The site on this bacterial SRPBCC domain-containing protein poses a problem of mixed chemistry. Leucine, methionine, phenylalanine and proline side chains form a greasy surface, much of it on loops, while arginine, lysine, aspartate and serines lie among and around them. A binder has to cover the nonpolar groups without stripping the polar ones of water and leaving them unpaired.

The target sequence is: MKVVEVRRTIDAPPGKVWAILTDAKALQSSRLGITRIEGDIAPGSRFKLWAEVSPDRAFSLRVAECEANRHMVWEGGMPLGLFTGRRHYHLTPAGGGTELHIREEFTGLLSGLIWKSMPDLNPAFNQMADGVKRLAEGGRVEP

The starting design is a helical minibinder of 76 residues: SKIMKEARKRMRIALPDEELAESLLDGFELMQSIDPETLRKLIDVFREQREVKKRKGQEEVVEIIDKILEVLESLQ

The two are predicted to dock like this:
Amino acid sequence: MKVVEVRRTIDAPPGKVWAILTDAKALQSSRLGITRIEGDIAPGSRFKLWAEVSPDRAFSLRVAECEANRHMVWEGGMPLGLFTGRRHYHLTPAGGGTELHIREEFTGLLSGLIWKSMPDLNPAFNQMADGVKRLAEGGRVEP
Amino acid sequence: SKIMKEARKRMRIALPDEELAESLLDGFELMQSIDPETLRKLIDVFREQREVKKRKGQEEVVEIIDKILEVLESLQ
């Protein structure tokens, strides 16, 4: 199993952070490394996501787990047990703010080969986490 | 990346099920580049899985793996 993760302390309550993470419009317009989202980020939904690291091709994702204001999992990959990416978002209340933990786990028969050939994902994970923090601490969230 | 661009093109041609082809390419899209050693290892994994699926009588999956192998082997 291969893992990439990032943590941030955010001076905003979990509900505000959650609203950002589930707002496809906000995610694609805020310099998070996401250029386009088609579909809704809601329990059990499927959506497509275009990233700056792969602008020509959407990733097809599913919201595999969703516990409002606490935890969400985006799942995607290849069929036949070849490769699966599971991205966890964990929100933990912390003194009026939030500890955000983004963790992605890569599994499957090709995971070792794909991991070896992937670019370093840490810049993209930091960009995402910094953007969410920026929006939550200074951005508007629709009432 | 030339190898990945050509693999992407050939995979879409070889696999008539568009949804299947695109899901396979989702994984390959994460790879920045494939050198000849990595390509050989990919081929070895699919060859092994072909035999596993054949022994289990999964003929439709074997046919899919054969098409994937045809593409990958054409890139050597």

In the starting model, binder helix 2 lies against target R57, F59, M78, P79 and F83, and reaches I114 and M118. The loop after it meets target I114, S117 and P119, and helix 3 covers target L82, L109, L110 and L113. All structures and effects described here come from computation, and none from experiment. Each design is made from the best one so far, the incumbent, and is compared with it.

## Design 1: M31Y

M31Y ranks lower than the starting design. Binder M31 sits in the loop after helix 2 and rests against target I114 and S117. With tyrosine there, the binder cannot be placed reliably, so there are no new contacts to read. A flexible methionine may follow this surface better than a rigid ring with a polar tip.

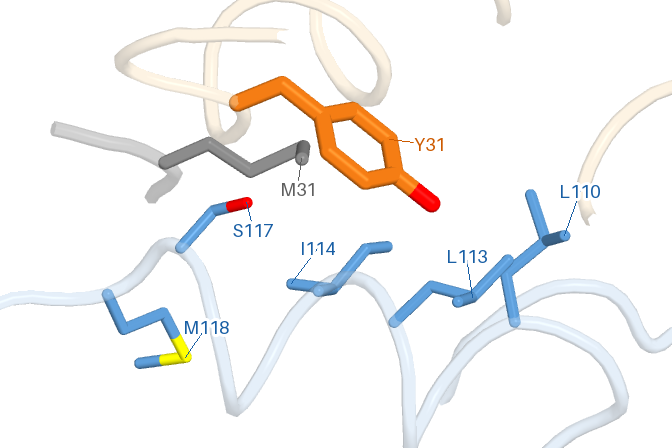
M31Y, with the old side chain in gray, the new one in orange, and target L110, L113, I114, S117 and M118 in blue. Dashes in these pictures mark polar contacts in a single prediction; a bond that most other predictions lack is treated as absent in the text.

## Design 2: E29R/L30K

E29R/L30K is predicted to be severely damaging. In the incumbent's helix 2, E29 lies against target R57, and L30 nestles among target F59, F83, I114 and M118. The variant has no dependable binding geometry. It plausibly suffers both from a positive charge beside an arginine and from a charge in a hydrophobic cluster, but this design cannot apportion the blame.

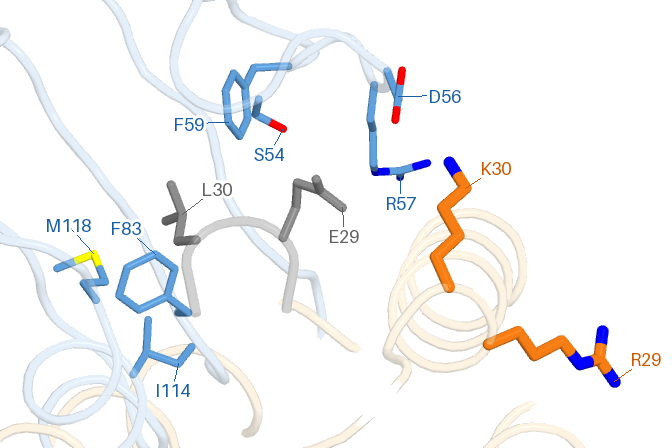
E29R/L30K overlaid on the incumbent's pose, with target R57, F59, F83, I114 and M118.

## Design 3: M31H

With M31H, the modelled interaction gets much weaker. The methionine that met target I114 and S117 is gone, and the binder's position becomes uncertain. Histidine, like tyrosine, brings a stiff ring and polar atoms, which supports the inference that this loop position suits a pliable, nonpolar chain.

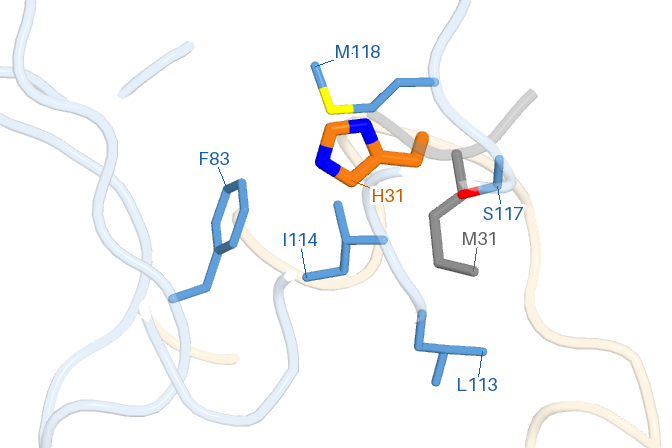
M31H beside target F83, L113, I114, S117 and M118.

## Design 4: E29K

E29K is expected to hurt. Binder E29 offers target R57 an opposite charge, whereas lysine would probably repel it, though the model is too uncertain to show this. The loss is smaller than with E29R/L30K. That suggests L30K carries a cost of its own, although the different residues at binder position 29 make the comparison imperfect.

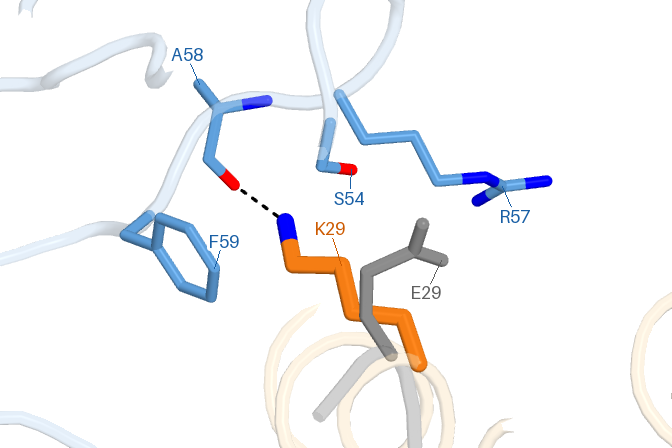
E29K with target S54, R57, A58 and F59.

## Design 5: L42G

L42G weakens the modelled interaction. This helix 3 leucine presses against target L110 and L113, which glycine only grazes, and the binder shifts. Binder E19 gains a salt bridge to target R46, while binder M31 and I34 meet target L110 and S117, respectively. However, binder L30 loses target F59, F83 and M118. The new contacts apparently do not repay the lost hydrophobic packing, and glycine may also loosen the helix.

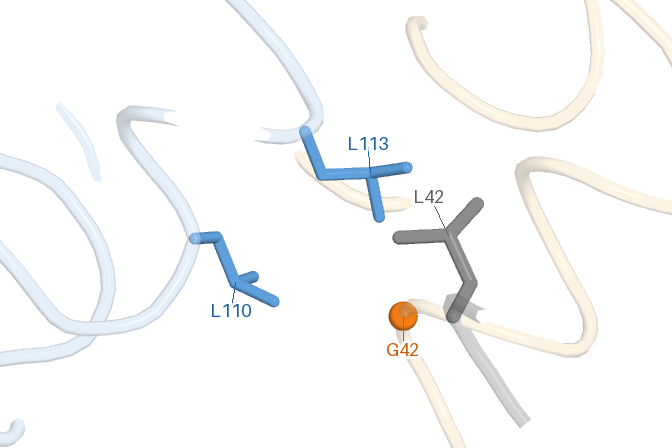
L42G facing target L110 and L113.

## Design 6: L42F

L42F is predicted to be tolerated, ranking about level with the incumbent, and is not carried forward. Phenylalanine covers target L110 and L113 as leucine does. Taken with the glycine result, this suggests that the position needs hydrophobic bulk but allows some freedom of shape.

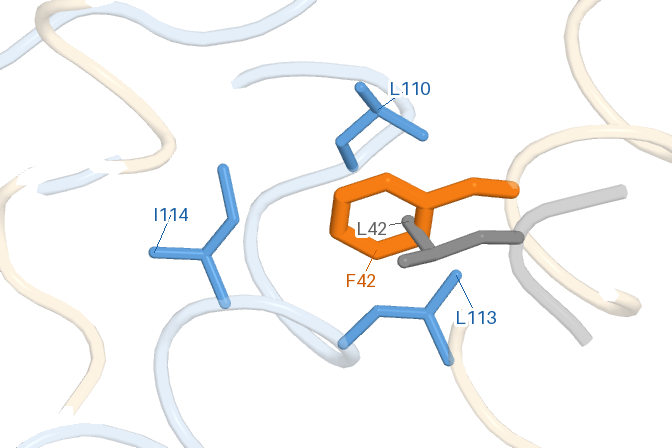
L42F with target L110, L113 and I114.

## Design 7: A21M

A21M ranks lower. Binder A21, in helix 2, has no consistent contact with the target, and the methionine variant yields no trustworthy arrangement of the complex. The contacts do not explain this result, though a larger side chain might disturb the binder's own packing.

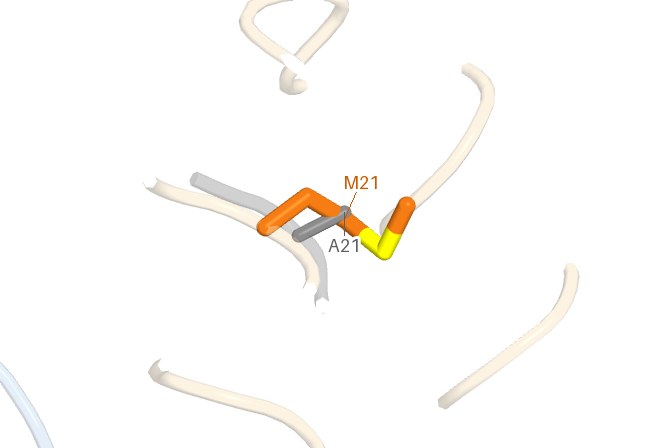
A21M, with no target residue near enough to be drawn.

## Design 8: L24E

L24E is expected to hurt badly. Binder L24 extends from helix 2 onto M78 and P79 of a target loop, and with glutamate the model finds no convincing way to seat the binder. Neither target side chain can pair with a carboxylate, so the likely cost is removing a charge from water with nothing in return.

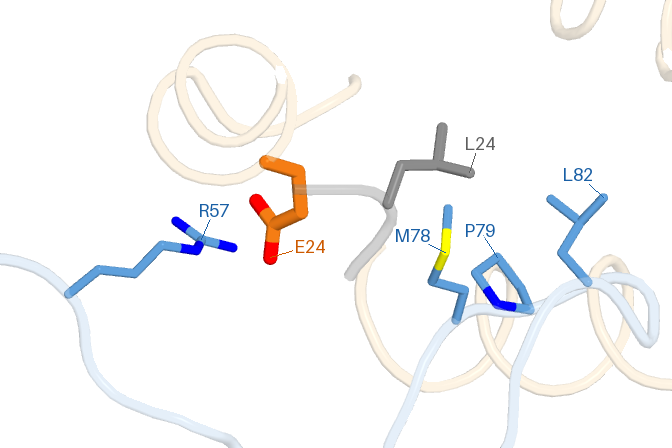
L24E superimposed on the incumbent's pose, with target R57, M78, P79 and L82.

## Design 9: E29D/M31N

E29D/M31N ranks far lower. The original residues lie against target R57 and against target I114 and S117, respectively, but their replacements cannot be located with confidence. Aspartate keeps the charge with less reach, and asparagine is shorter and more polar than methionine. The result fits the earlier losses at binder position 31, although neither edit is tested alone.

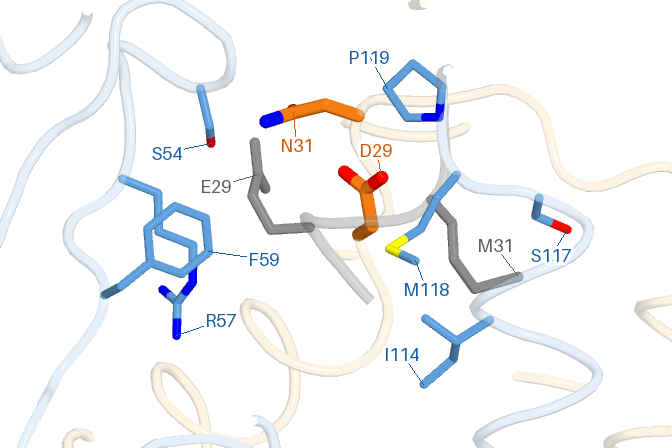
E29D/M31N overlaid on the incumbent's pose, with target S54, R57, I114, S117 and M118.

## Design 10: K41Q

K41Q is predicted to be advantageous, and this design becomes the incumbent. Binder K41, in helix 3, leans on target L113 but holds its positive charge near target K116. Glutamine keeps the L113 contact and forms a hydrogen bond to K116. The gain probably comes from exchanging a repulsion for a compatible polar contact without giving up the packing.

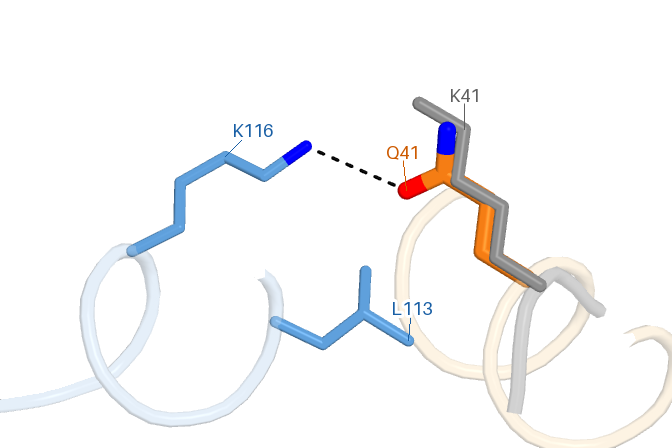
K41Q next to target L113 and K116.

## Design 11: Q32A

Q32A makes the modelled interaction weaker than that of the new incumbent. This binder loop residue forms a backbone-to-backbone hydrogen bond with target S117 and lies against target P119. Alanine preserves the hydrogen bond but loses the proline contact, so the length of the glutamine side chain appears to supply useful packing.

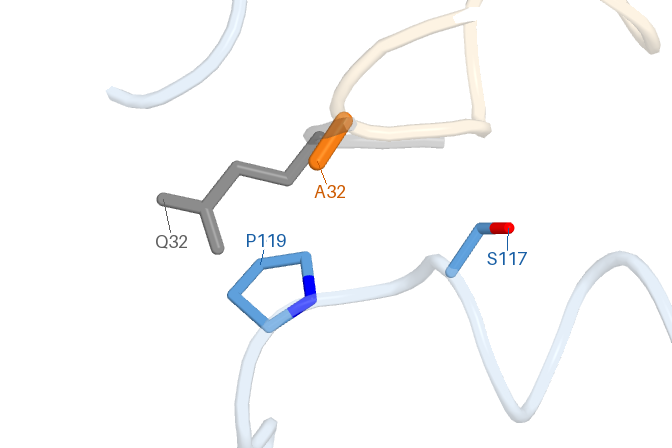
Q32A with target S117 and P119.

## Design 12: T38L

T38L is predicted to be very damaging. Binder T38, in helix 3, only brushes target S117, and the leucine variant has no well-defined placement. Light contact need not mean spare room: leucine may crowd the target helix, and it also removes a hydroxyl from a partly polar neighborhood.

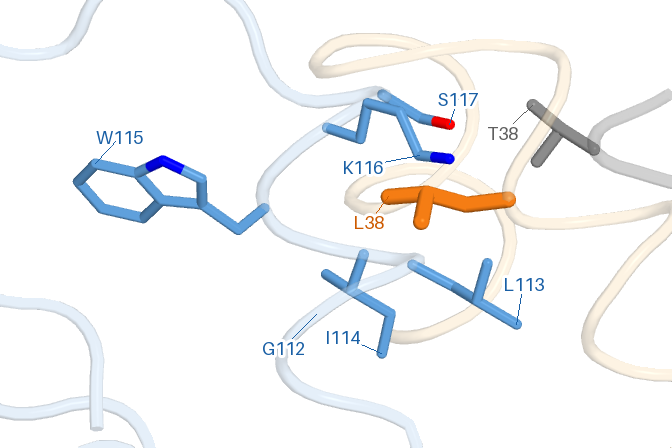
T38L superimposed on the incumbent's pose, with target residues G112 through S117.

## Design 13: S23F

S23F ranks lower. The helix 2 serine skims target R57, G77, M78 and P79, whereas phenylalanine settles on target S60 and P79. Elsewhere, binder L20 gains target L80, and binder T38 gains packing with target L113 and a hydrogen bond to K116. Binder E22, however, loses its salt bridge to target R57. That loss, or the strain of accommodating the ring, may outweigh the added contacts.

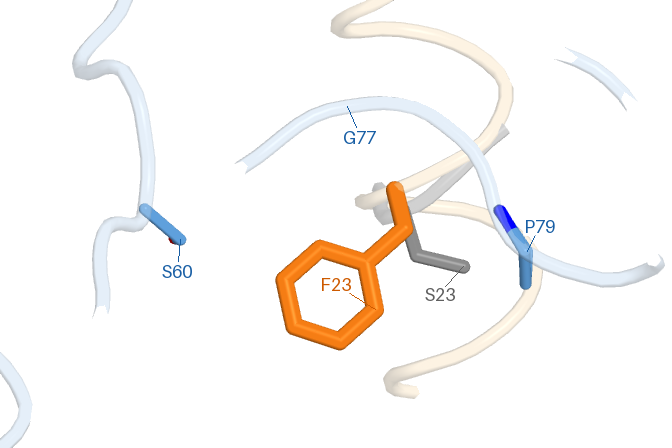
S23F beside target S60, G77 and P79.

## Design 14: G27V

G27V leaves the modelled interaction far weaker. Binder G27 lies where helix 2 passes target M78, F83 and I114, making only faint contact. No reliable complex emerges with valine. Glycine probably lets the helix approach closely, and a branched side chain would wedge the surfaces apart.

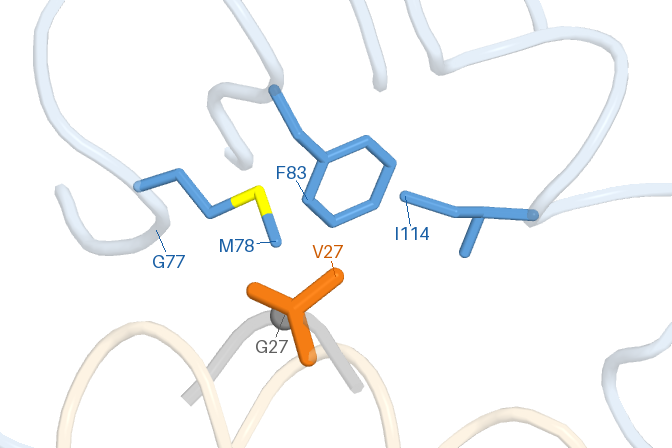
G27V with target G77, M78, F83 and I114.

## Design 15: K53Y

K53Y is expected to help, and it joins K41Q in the incumbent. Binder K53, in helix 3, has no persistent partner on the target, while tyrosine lies against target L80. Binder T38 also gains contact with target L113 and a hydrogen bond to K116. Those T38 contacts appear with the lower-ranked S23F too, so the ring's cover of L80 is the more likely source of the gain.

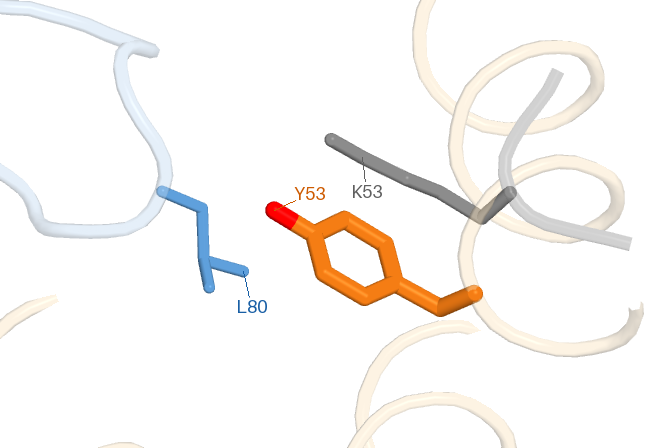
K53Y with target L80.

## Design 16: L24M/L42M

With L24M/L42M, the modelled interaction gets stronger, and both edits are carried forward. In the incumbent, binder L24 rests only on target P79, whereas M24 also reaches L80 and L82. Binder M42 keeps target L113 but gives up L110, and binder L30 loses target I114. The wider reach of a flexible, still nonpolar M24 is a plausible explanation, but neither edit is isolated, so the credit belongs to the pair.

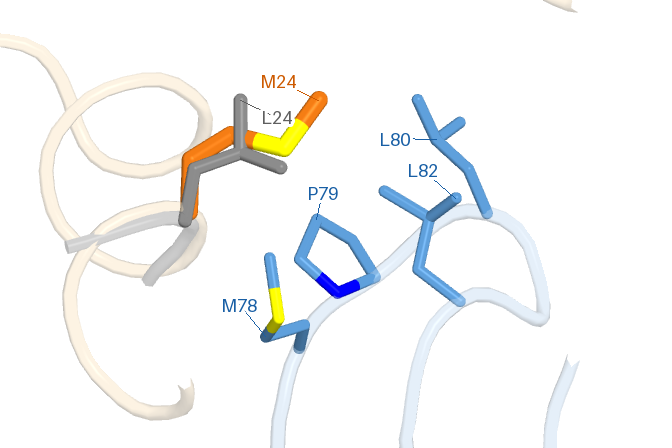
L24M with target M78, P79, L80 and L82.

## Design 17: E22D/S23Q

E22D/S23Q is predicted to be tolerated, with essentially no change in rank, so the incumbent stays. In helix 2, D22 retains the backbone hydrogen bond to target R57 and adds a salt bridge that E22 lacks in this incumbent. Binder Q23 contacts target P79, as S23 now does. Binder D26 gains a hydrogen bond to the backbone of target S60, and binder E29 meets target F59. The contacts do not explain why these additions bring no benefit, although exposed polar pairs often gain little over contact with water.

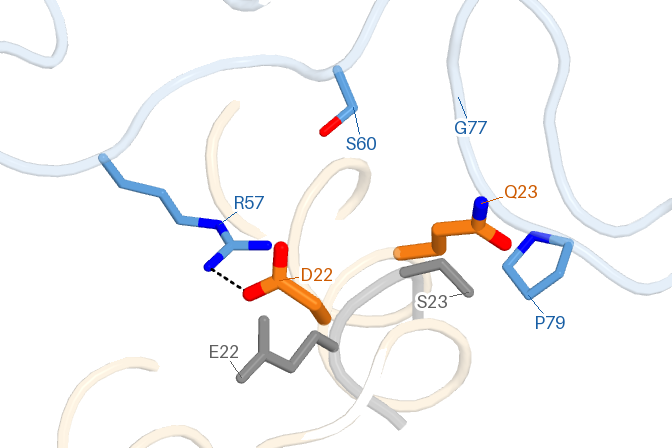
E22D/S23Q with target R57, S60, G77 and P79.

## The final design and what the target favors

The best design overall is design 16, which carries L24M/K41Q/L42M/K53Y. It ranks far higher than the start, and its interface is predicted with confidence.

Its sequence is: SKIMKEARKRMRIALPDEELAESMLDGFELMQSIDPETLRQMIDVFREQREVYKRKGQEEVVEIIDKILEVLESLQ

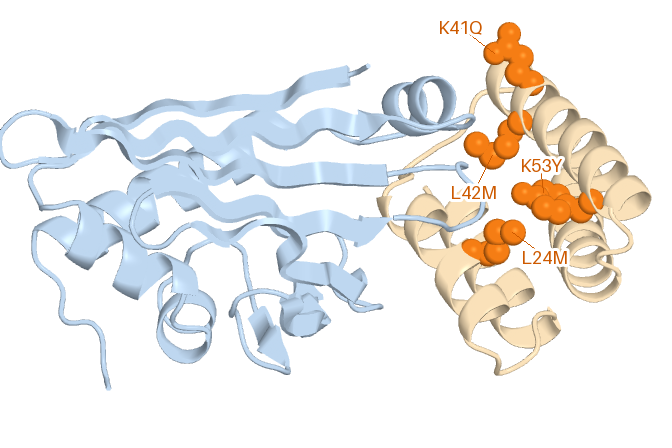
The whole final complex, with the target in pale blue, the binder in pale orange and the side chains that differ from the start as orange spheres.

The predictions favor a broad hydrophobic face built from binder helices 2 and 3 and the loop between them. Binder L30 covers target F59 and F83, F28 covers target M78, and a flexible M31 meets target I114 and S117. The target loop bearing P79, L80 and L82 suits a nonpolar chain at binder position 24 and a tyrosine at 53. Target L110 and L113 favor hydrophobic bulk around binder position 42, where leucine, phenylalanine and, alongside L24M, methionine all serve. Binder V45 and F46 also cover target L110, though, like F28, they are untested by edits.

Around this face, the models favor acidic binder residues near target R57, including D26 and E29, and a neutral glutamine at position 41 near target K116. The hydrogen bond from Q41 is absent in the final model, so relief of repulsion may be its lasting contribution. Binder position 32 does better with a side chain long enough to reach target P119 while its backbone pairs with S117.

The predictions argue against charges on the hydrophobic face, positive residues beside target R57 or K116, polar rings at binder position 31 and glycine at 42. They also favor keeping binder A21, G27 and T38 small and avoiding phenylalanine at 23. Added contacts alone do not ensure a stronger modelled interaction.